# Side-chain edits to a nanobody against CutA

The binder covers a mostly helical surface of the periplasmic divalent cation tolerance protein CutA from Cytophagales, together with the adjoining loops. Leucines form the nonpolar part of this surface, and charged and amide side chains lie around them. The binder is a nanobody (VHH) of 123 residues. All structures and binding effects described here are computed, and none is measured.

Target sequence: MVLIYVSLQKDAQASDVAELLLKSRLANHINIIHNIECMVYENDQITRSSETILLIKTKALLYKQIEEKLLNLQLQPAPKIFSAPMTQIEADYHDYLLKDTIKV

Starting nanobody: QVQLVESGGGLVQAGGSLRLSCAASGASSILTSYTWFRQAPGKEREFVAAVFVSDGLTTYLPSVKGRFTISRDNAKNTVYLQMSSLKPEDTAVYYCGGAKVPSGSSTTRTSYWGQGTQVTVSS

Modelled complex:
Amino acid sequence: MVLIYVSLQKDAQASDVAELLLKSRLANHINIIHNIECMVYENDQITRSSETILLIKTKALLYKQIEEKLLNLQLQPAPKIFSAPMTQIEADYHDYLLKDTIKV
Amino acid sequence: QVQLVESGGGLVQAGGSLRLSCAASGASSILTSYTWFRQAPGKEREFVAAVFVSDGLTTYLPSVKGRFTISRDNAKNTVYLQMSSLKPEDTAVYYCGGAKVPSGSSTTRTSYWGQGTQVTVSS
Repeated sequence: MVLIYVSLQKDAQASDVAELLLKSRLANHINIIHNIECMVYENDQITRSSETILLIKTKALLYKQIEEKLLNLQLQPAPKIFSAPMTQIEADYHDYLLKDTIKV
Repeated sequence: QVQLVESGGGLVQAGGSLRLSCAASGASSILTSYTWFRQAPGKEREFVAAVFVSDGLTTYLPSVKGRFTISRDNAKNTVYLQMSSLKPEDTAVYYCGGAKVPSGSSTTRTSYWGQGTQVTVSS
């Protein structure tokens, strides 16, 4: 199981991107965190912007298919994507997250 | 080489319809997805719609859902954008894009773009 973190620059796209991933059965549970503050150090300045995050909880072997779908949208700017292992998961939640996802 | 050529743009009255075509040629069978983008003068390029080759799933910009339909004709290697209930805000240059899956040991993605077709919606 992995937690996949997806950062989108445009909040308006988040719902439809999440819907695409759910309809593809690549995941059955996605959290959307709207309009988070992003602060970066760039060119000797601190700049502020807004991002929206998808938290996708699914099978580790589905990461590449999710990455492919997201990058193939060719959004500008491109979404920023990484995953982290879920090392411990409560058993009923684990079964819920795997339900109706693509077999690998 | 993959080439993408858009056509079907033009001038239309508000409430009207247009069908855009994107003809894919060359090694287009390597493409795994097709997209439509648009760009109005002084604005950033905006995602409009996508279709995935493997599962036929589509997704849309919220402001065009229910008005625009992306579709693909495998026999003609052509992707369409059927636009209806057009509004002056839809005025833009529309671009067709395609994306290639990395193959073998390659992790490099390649994106392909057409030169665009103008759509103008008069009020």

Numbering runs sequentially along each chain and follows no antibody scheme. At the start, the binder's CDR2 loop lies over target Leu20, Lys69 and Leu73, while CDR1 and CDR3 meet target Asn72. Framework residues reach target Gln74 and form salt bridges with target Lys10, Asp16 and Glu19. Each trial edits the template, the best design so far, and is compared with it. Residues belong to the binder unless marked as the target's.

## Trial 1: Arginine in place of Pro102

The variant with arginine in place of Pro102, in CDR3, shows a predicted gain in affinity. Neither residue makes steady contact with the target. Elsewhere, Ser33 gains a hydrogen bond to target Asn72, Ser103 bonds to target Glu68, and Thr35 meets target Gln74, while Ala99 leaves target Asn72. Removing the proline ring may let the loop settle differently. Arg102 enters the template.

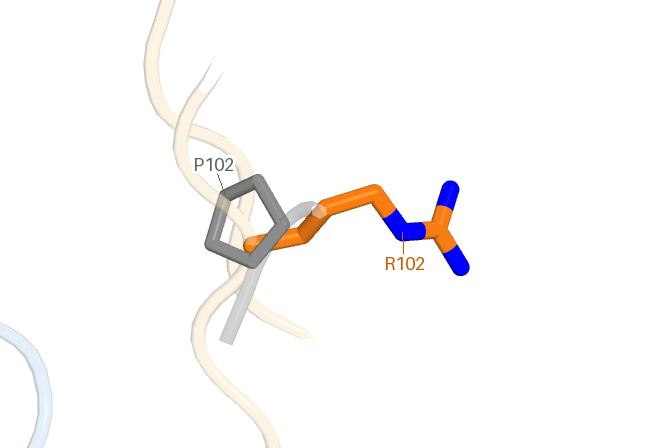
Arginine (orange) in place of Pro102 (gray), with no target residue, blue in these close-ups, near enough to be drawn. The close-ups each come from a single predicted structure, whose polar contacts are dashed; the text counts only contacts that most of the models share.

## Trial 2: Valine in place of Ser33

Valine in place of Ser33, in CDR1, is evaluated as strongly unfavorable for predicted binding. Serine hydrogen-bonds to target Asn72, including its backbone. Valine still rests against that residue but has no hydroxyl, and Thr35 loses its packing with target Leu73 and Gln74. The branched side chain may be too bulky here, displacing its neighbor. Ser33 stays.

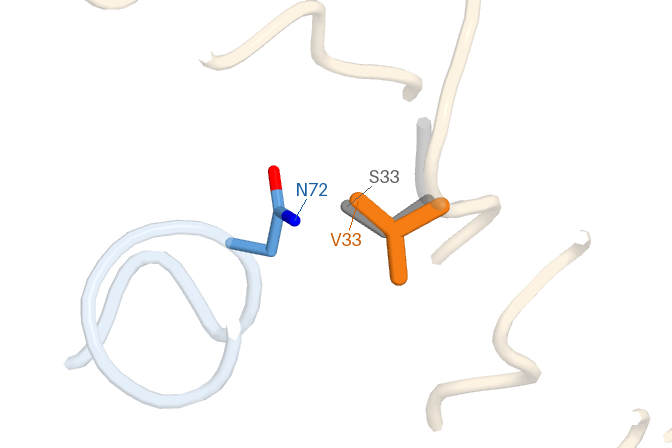
Valine in place of Ser33, with target Asn72.

## Trial 3: Arginine in place of Phe52, glutamate in place of Ser103, asparagine in place of Ser111

Arginine in place of Phe52, glutamate in place of Ser103 and asparagine in place of Ser111 together appear highly detrimental to predicted binding. The variant has no reliable placement on the target. In the template, Phe52 of CDR2 lies against target Leu20, Lys69, Asn72 and Leu73, while in CDR3 Ser103 bonds to target Glu68 and Ser111 to target Gln74. A charge among leucines and an acid beside an acid are both plausible liabilities, but their effects cannot be separated. The set is dropped.

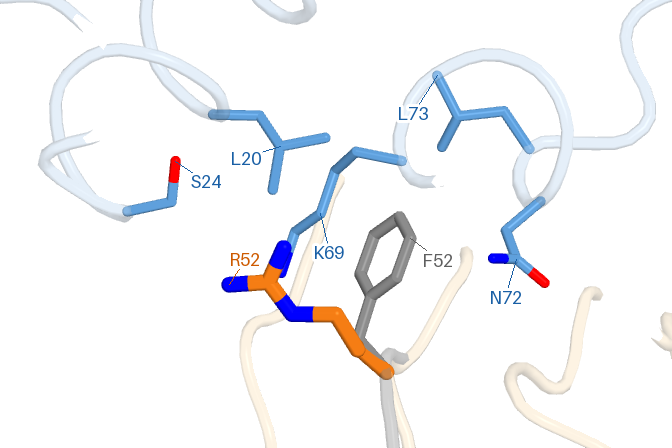
Arginine in place of Phe52, laid onto the earlier design's pose, with target Leu20, Ser24, Lys69, Asn72 and Leu73.

## Trial 4: Aspartate in place of Ser103

With aspartate in place of Ser103, the design is predicted to underperform the template. Serine touches and hydrogen-bonds to target Glu68, whereas aspartate holds no steady contact, probably because the carboxylates repel. Target Asn72 also loses a bond from Ser33 and contact with Phe52, though it regains Ala99. Ser103 is retained.

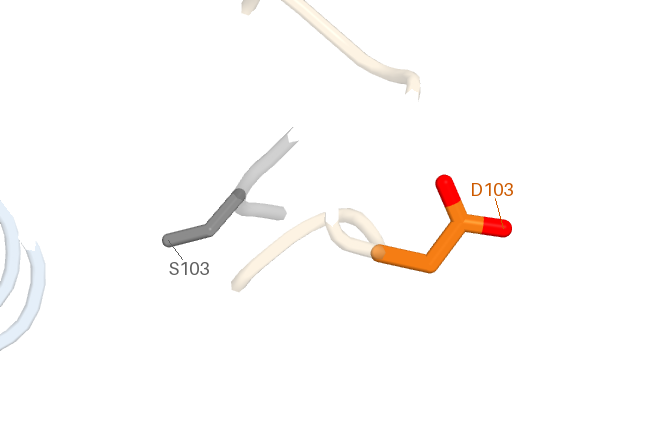
Aspartate in place of Ser103, with the old binder laid onto the new pose and no target residue close enough to draw.

## Trial 5: Lysine in place of Ser33, tyrosine in place of Phe52, phenylalanine in place of Tyr112

The predicted effect of lysine in place of Ser33, tyrosine in place of Phe52 and phenylalanine in place of Tyr112 is strongly negative. No dependable pose emerges. Tyr112, in CDR3, only grazes target Gln74 in the template, but the other edits enlarge side chains that sit directly against target Asn72. Crowding is possible, although this trial cannot single out a cause. None of the edits is kept.

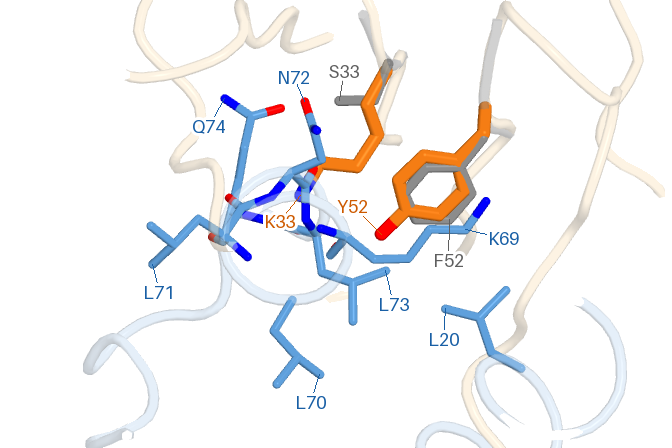
Tyrosine in place of Phe52 and lysine in place of Ser33, laid onto the earlier design's pose, with target Leu20 and Lys69 through Gln74.

## Trial 6: Tyrosine in place of Phe52

The variant with only tyrosine in place of Phe52 shows a large predicted loss of affinity. The ring keeps its contacts with target Leu20, Lys69, Asn72 and Leu73, and adds a hydrogen bond to the backbone of target Lys69. However, Leu57 leaves target Lys23, and both Thr35 and the Gly98 backbone disengage from target Gln74. Accommodating the hydroxyl may shift the binder at a cost the new bond does not repay. This edit alone could account for the loss in trial 5, and Phe52 stays.

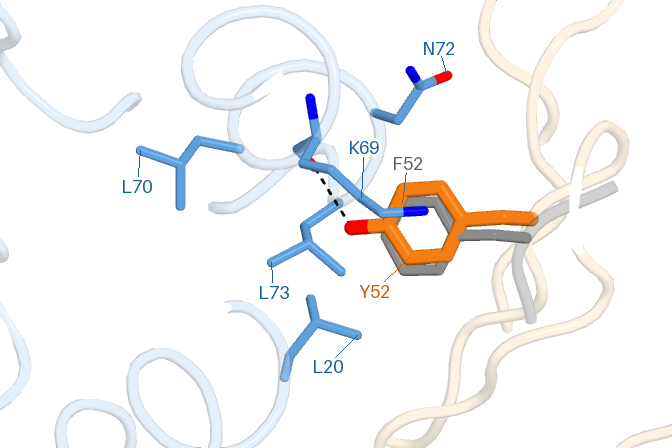
Tyrosine in place of Phe52, with target Leu20, Lys69, Leu70, Asn72 and Leu73.

## Trial 7: Asparagine in place of Phe52

Evaluated for binding, asparagine in place of Phe52 draws a strongly unfavorable prediction. The short amide only brushes target Lys69 and Asn72 and no longer reaches the leucines. Ala50 and Thr59 move onto target Leu73 as Thr35 and Phe47 leave it. Together with the tyrosine result, this suggests that the site needs a large side chain without a polar tip. The template is unchanged.

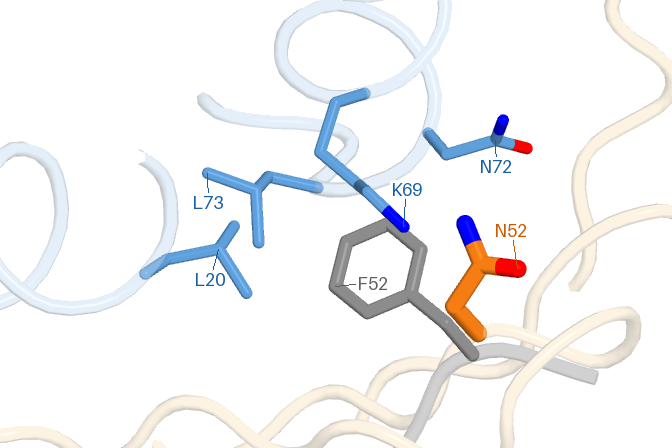
Asparagine in place of Phe52, with target Leu20, Lys69, Asn72 and Leu73.

## Trial 8: Tyrosine in place of Gly98

Tyrosine in place of Gly98, in CDR3, appears detrimental to predicted binding. Glycine hydrogen-bonds to target Gln74 through its backbone, and tyrosine makes only marginal contact there. Ser33 also loosens its hold on target Asn72, and Thr35 no longer packs with target Gln74. There is probably too little room for a ring. Gly98 is retained.

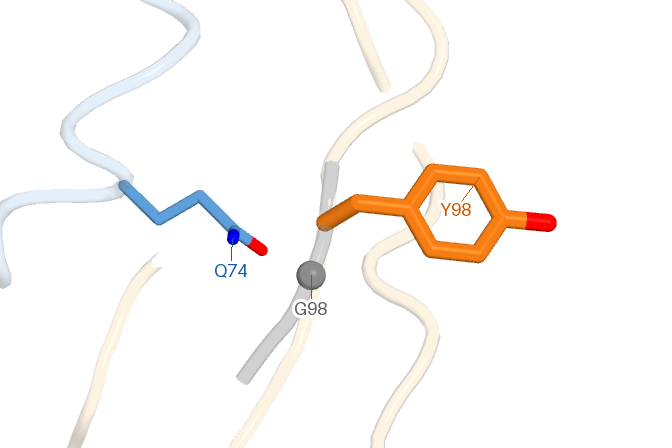
Tyrosine in place of Gly98, with target Gln74.

## Trial 9: Alanine in place of Thr32

Alanine in place of Thr32, in CDR1, yields a design predicted to outperform the template. Threonine hydrogen-bonds to target Asn72, which alanine scarcely reaches, and Ser33 loses a bond to the same residue. CDR3 takes over, with Ala99 packing against target Asn72 and the Val101 backbone bonding to it. Ser103 gains contact with target Lys64, while some CDR3 contacts with target Glu68 lapse. The smaller side chain may allow a better arrangement around the target's asparagine. Ala32 joins the template.

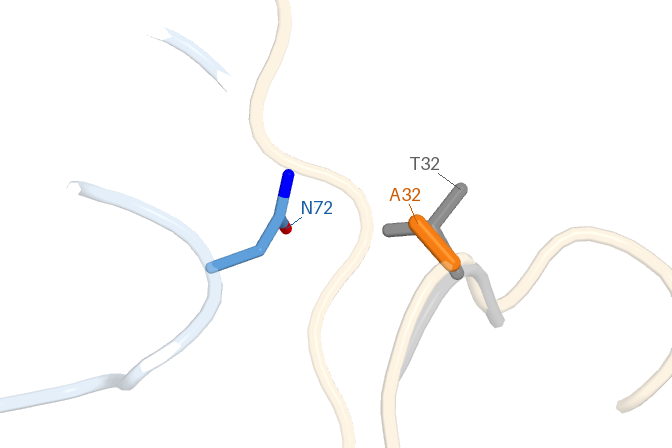
Alanine in place of Thr32, with target Asn72.

## Trial 10: Arginine in place of Lys100

The predicted effect of arginine in place of Lys100, in CDR3, is neutral. Both residues only skim target Asn72, and the exchange preserves the positive charge, so the interface presumably registers little difference. Lys100 stays.

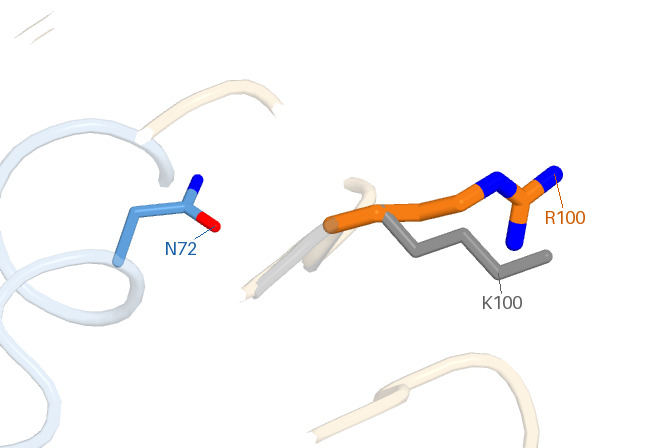
Arginine in place of Lys100, with target Asn72.

## Trial 11: Phenylalanine in place of Leu57

The variant with phenylalanine in place of Leu57, in CDR2, shows a large predicted loss of affinity. Leucine fits against Leu20, Lys23 and Ser24 on a target helix, whereas the variant finds no convincing pose. Both side chains are nonpolar, so the ring's size or shape is the likelier problem. The edit is dropped.

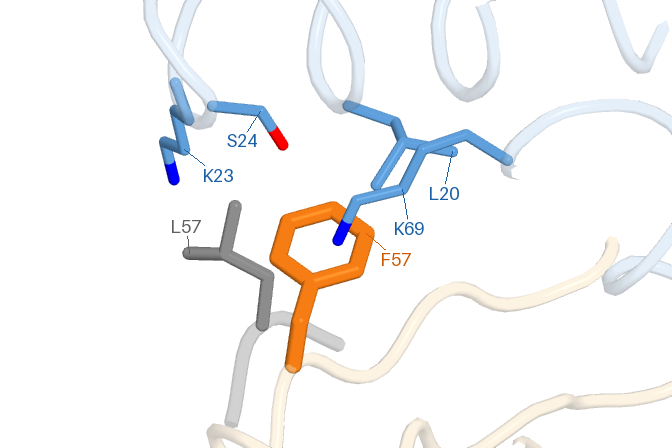
Phenylalanine in place of Leu57, with target Leu20, Lys23, Ser24 and Lys69.

## Trial 12: Valine in place of Thr35

Valine in place of Thr35, in CDR1, is evaluated as neutral for predicted binding. Threonine touches and hydrogen-bonds to target Gln74. Valine, similar in shape but nonpolar, makes only light contact with target Asn72, Leu73 and Gln74, and framework Trp113 leaves target Gln74. The threonine hydroxyl therefore seems dispensable. With no gain, the template keeps Thr35.

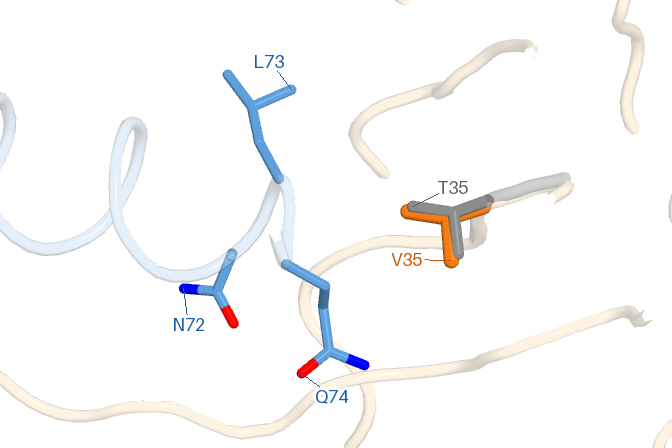
Valine in place of Thr35, with target Asn72, Leu73 and Gln74.

## Trial 13: Asparagine in place of Ser33, glutamine in place of Asp55, glutamine in place of Gly98

Asparagine in place of Ser33, glutamine in place of Asp55 and glutamine in place of Gly98 together appear highly detrimental to predicted binding. The binder cannot be placed with confidence. The set removes the charge with which Asp55, in CDR2, pairs with target Lys69, and enlarges small residues facing target Asn72 and Gln74. Any of these changes could contribute, and none is carried forward.

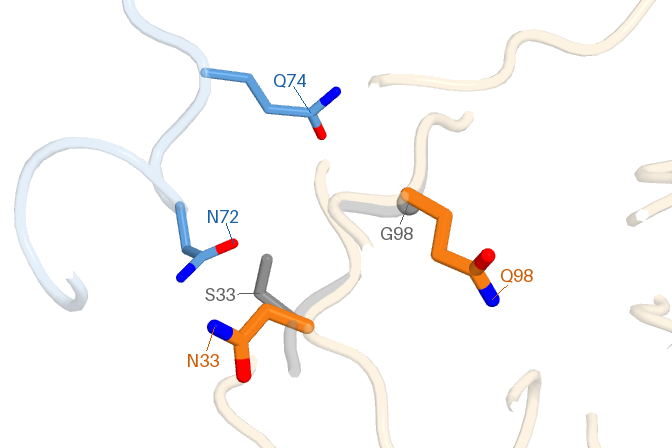
Asparagine in place of Ser33 and glutamine in place of Gly98, laid onto the earlier design's pose, with target Asn72 and Gln74.

## Trial 14: Serine in place of Ala99

With serine in place of Ala99, in CDR3, the design is predicted to match the template. Serine preserves the packing against target Asn72 and Gln74 and adds a hydrogen bond to the former. That bond may only offset the cost of taking the hydroxyl out of water. Ala99 stays.

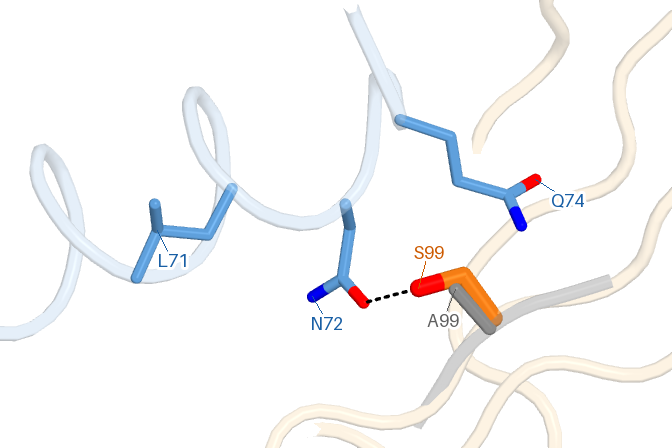
Serine in place of Ala99, with target Leu71, Asn72 and Gln74.

## Trial 15: Leucine in place of Arg109

The predicted effect of leucine in place of Arg109, in CDR3, is neutral. Arginine, which meets target Leu71 in the starting design, has no steady contact in this template, and leucine only brushes target Leu71 and Asn72. Val101 trades its backbone bond to target Asn72 for packing with target Glu68, and hydrogen bonds to target Glu67 and Glu68 are reshuffled. These exchanges seem to cancel, and Arg109 remains.

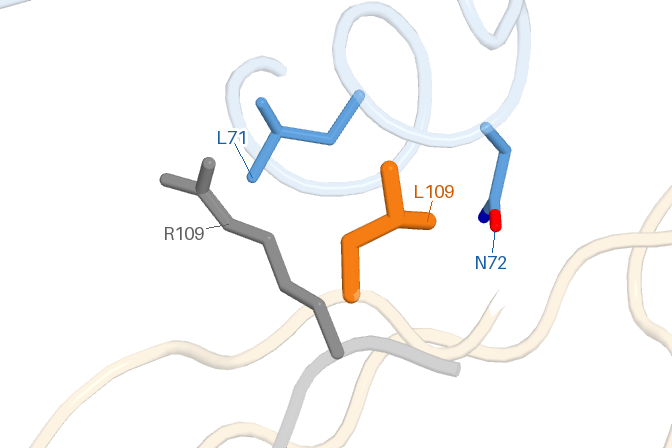
Leucine in place of Arg109, with target Leu71 and Asn72.

## Trial 16: Aspartate in place of Thr59

The variant with aspartate in place of Thr59, in CDR2, shows a large predicted loss of affinity. Threonine lies lightly against target Asp16, Leu20 and Leu73, and the variant has no trustworthy pose. A carboxylate here would probably be partly buried by leucines and repelled by the target's aspartate. Even a lightly touching position can thus be selective. Thr59 is retained.

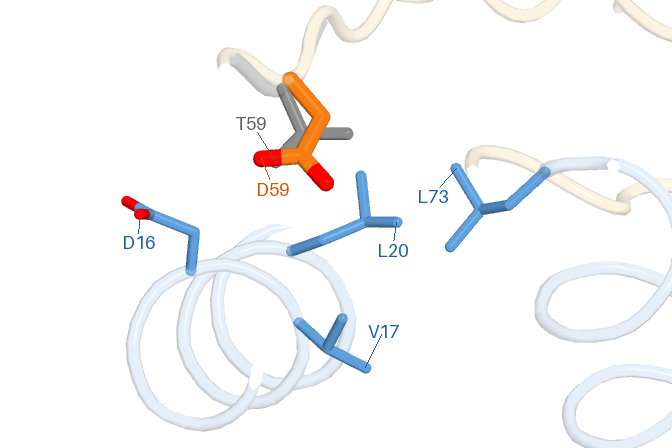
Aspartate in place of Thr59, laid onto the earlier design's pose, with target Asp16, Val17, Leu20 and Leu73.

## Trial 17: Alanine in place of Ser33, leucine in place of Thr35, asparagine in place of Ser54

Evaluated together, alanine in place of Ser33, leucine in place of Thr35 and asparagine in place of Ser54 draw a favorable binding prediction. Ala33 gives up serine's bond to the backbone of target Asn72 and makes only faint contact. Leu35 loses threonine's bond to target Gln74 but packs against both that residue and target Leu73. Asn54, in CDR2, grazes target Lys69, where serine has no steady contact. Target Gln74 also exchanges its bond to the Gly98 backbone for one to Ser111.

Better nonpolar packing may explain the gain, but no edit is isolated. The tolerance of Ala33 suggests that valine's problem in trial 2 is bulk more than the missing hydroxyl. All three edits enter the template.

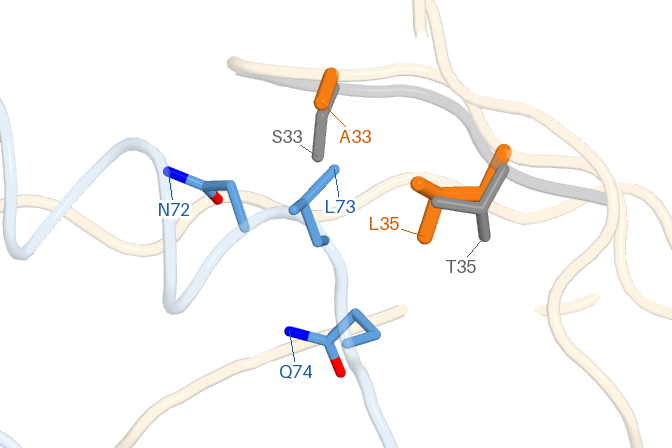
Leucine in place of Thr35 and alanine in place of Ser33, with target Asn72, Leu73 and Gln74.

## Trial 18: Threonine in place of Leu35, isoleucine in place of Leu57, proline in place of Arg109

Threonine in place of Leu35, isoleucine in place of Leu57 and proline in place of Arg109 together appear highly detrimental to predicted binding. Thr35 touches target Leu73 and bonds to target Gln74, Ile57 keeps leucine's partners, and Pro109 gains contact with target Leu71. Backbone bonds also form from Thr58 to target Lys23 and from Gly98 to target Gln74. These contacts do not explain the loss, and the set is dropped.

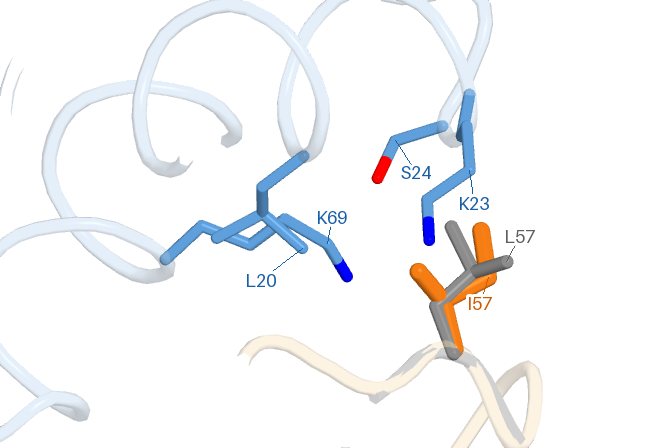
Isoleucine in place of Leu57, with target Leu20, Lys23, Ser24 and Lys69.

## The final design and the target's preferences

The best design is that of trial 17, carrying Ala32, Ala33, Leu35, Asn54 and Arg102. It is predicted to bind far better than the starting nanobody, and its interface is modelled with confidence.

Final nanobody: QVQLVESGGGLVQAGGSLRLSCAASGASSILAAYLWFRQAPGKEREFVAAVFVNDGLTTYLPSVKGRFTISRDNAKNTVYLQMSSLKPEDTAVYYCGGAKVRSGSSTTRTSYWGQGTQVTVSS

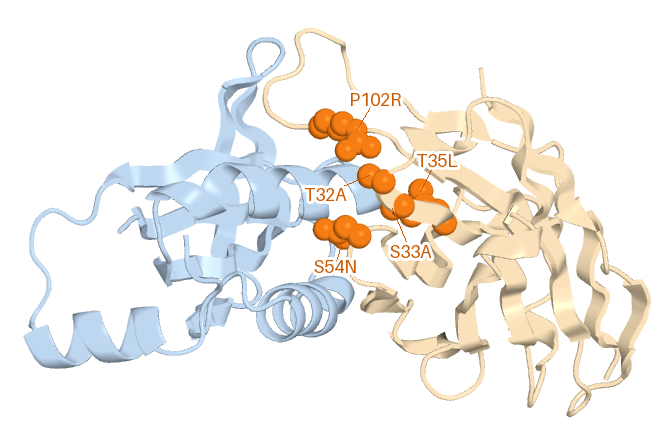
The final complex, with the target in pale blue, the binder in pale orange and side chains that differ from the start as orange spheres.

The predictions favor a closely fitted, mostly nonpolar cover for target Leu20 and Leu73. Phe52 and Leu57 are preferred over the alternatives tried, with an uncharged Thr59 beside them. Leu35 and framework Phe37 and Phe47 extend this cover across target Leu73, Gln74 and Leu75. At the edges, Asp55 pairs with target Lys69 and Lys65 with target Asp16 and Glu19, although neither is tested alone.

Around target Asn72 and Gln74, the predictions favor small residues at binder positions 32, 33, 98 and 99. The Val101 backbone and Ser111 supply hydrogen bonds there, and a neutral Ser103 suits target Glu68. Positions 100 and 109 tolerate the single edits tried.

The predictions disfavor polar groups at binder position 52, a ring at 57, added bulk at 33 or 98, and acids at 59 or 103. Against this surface, side-chain fit appears to count for more than an extra hydrogen bond.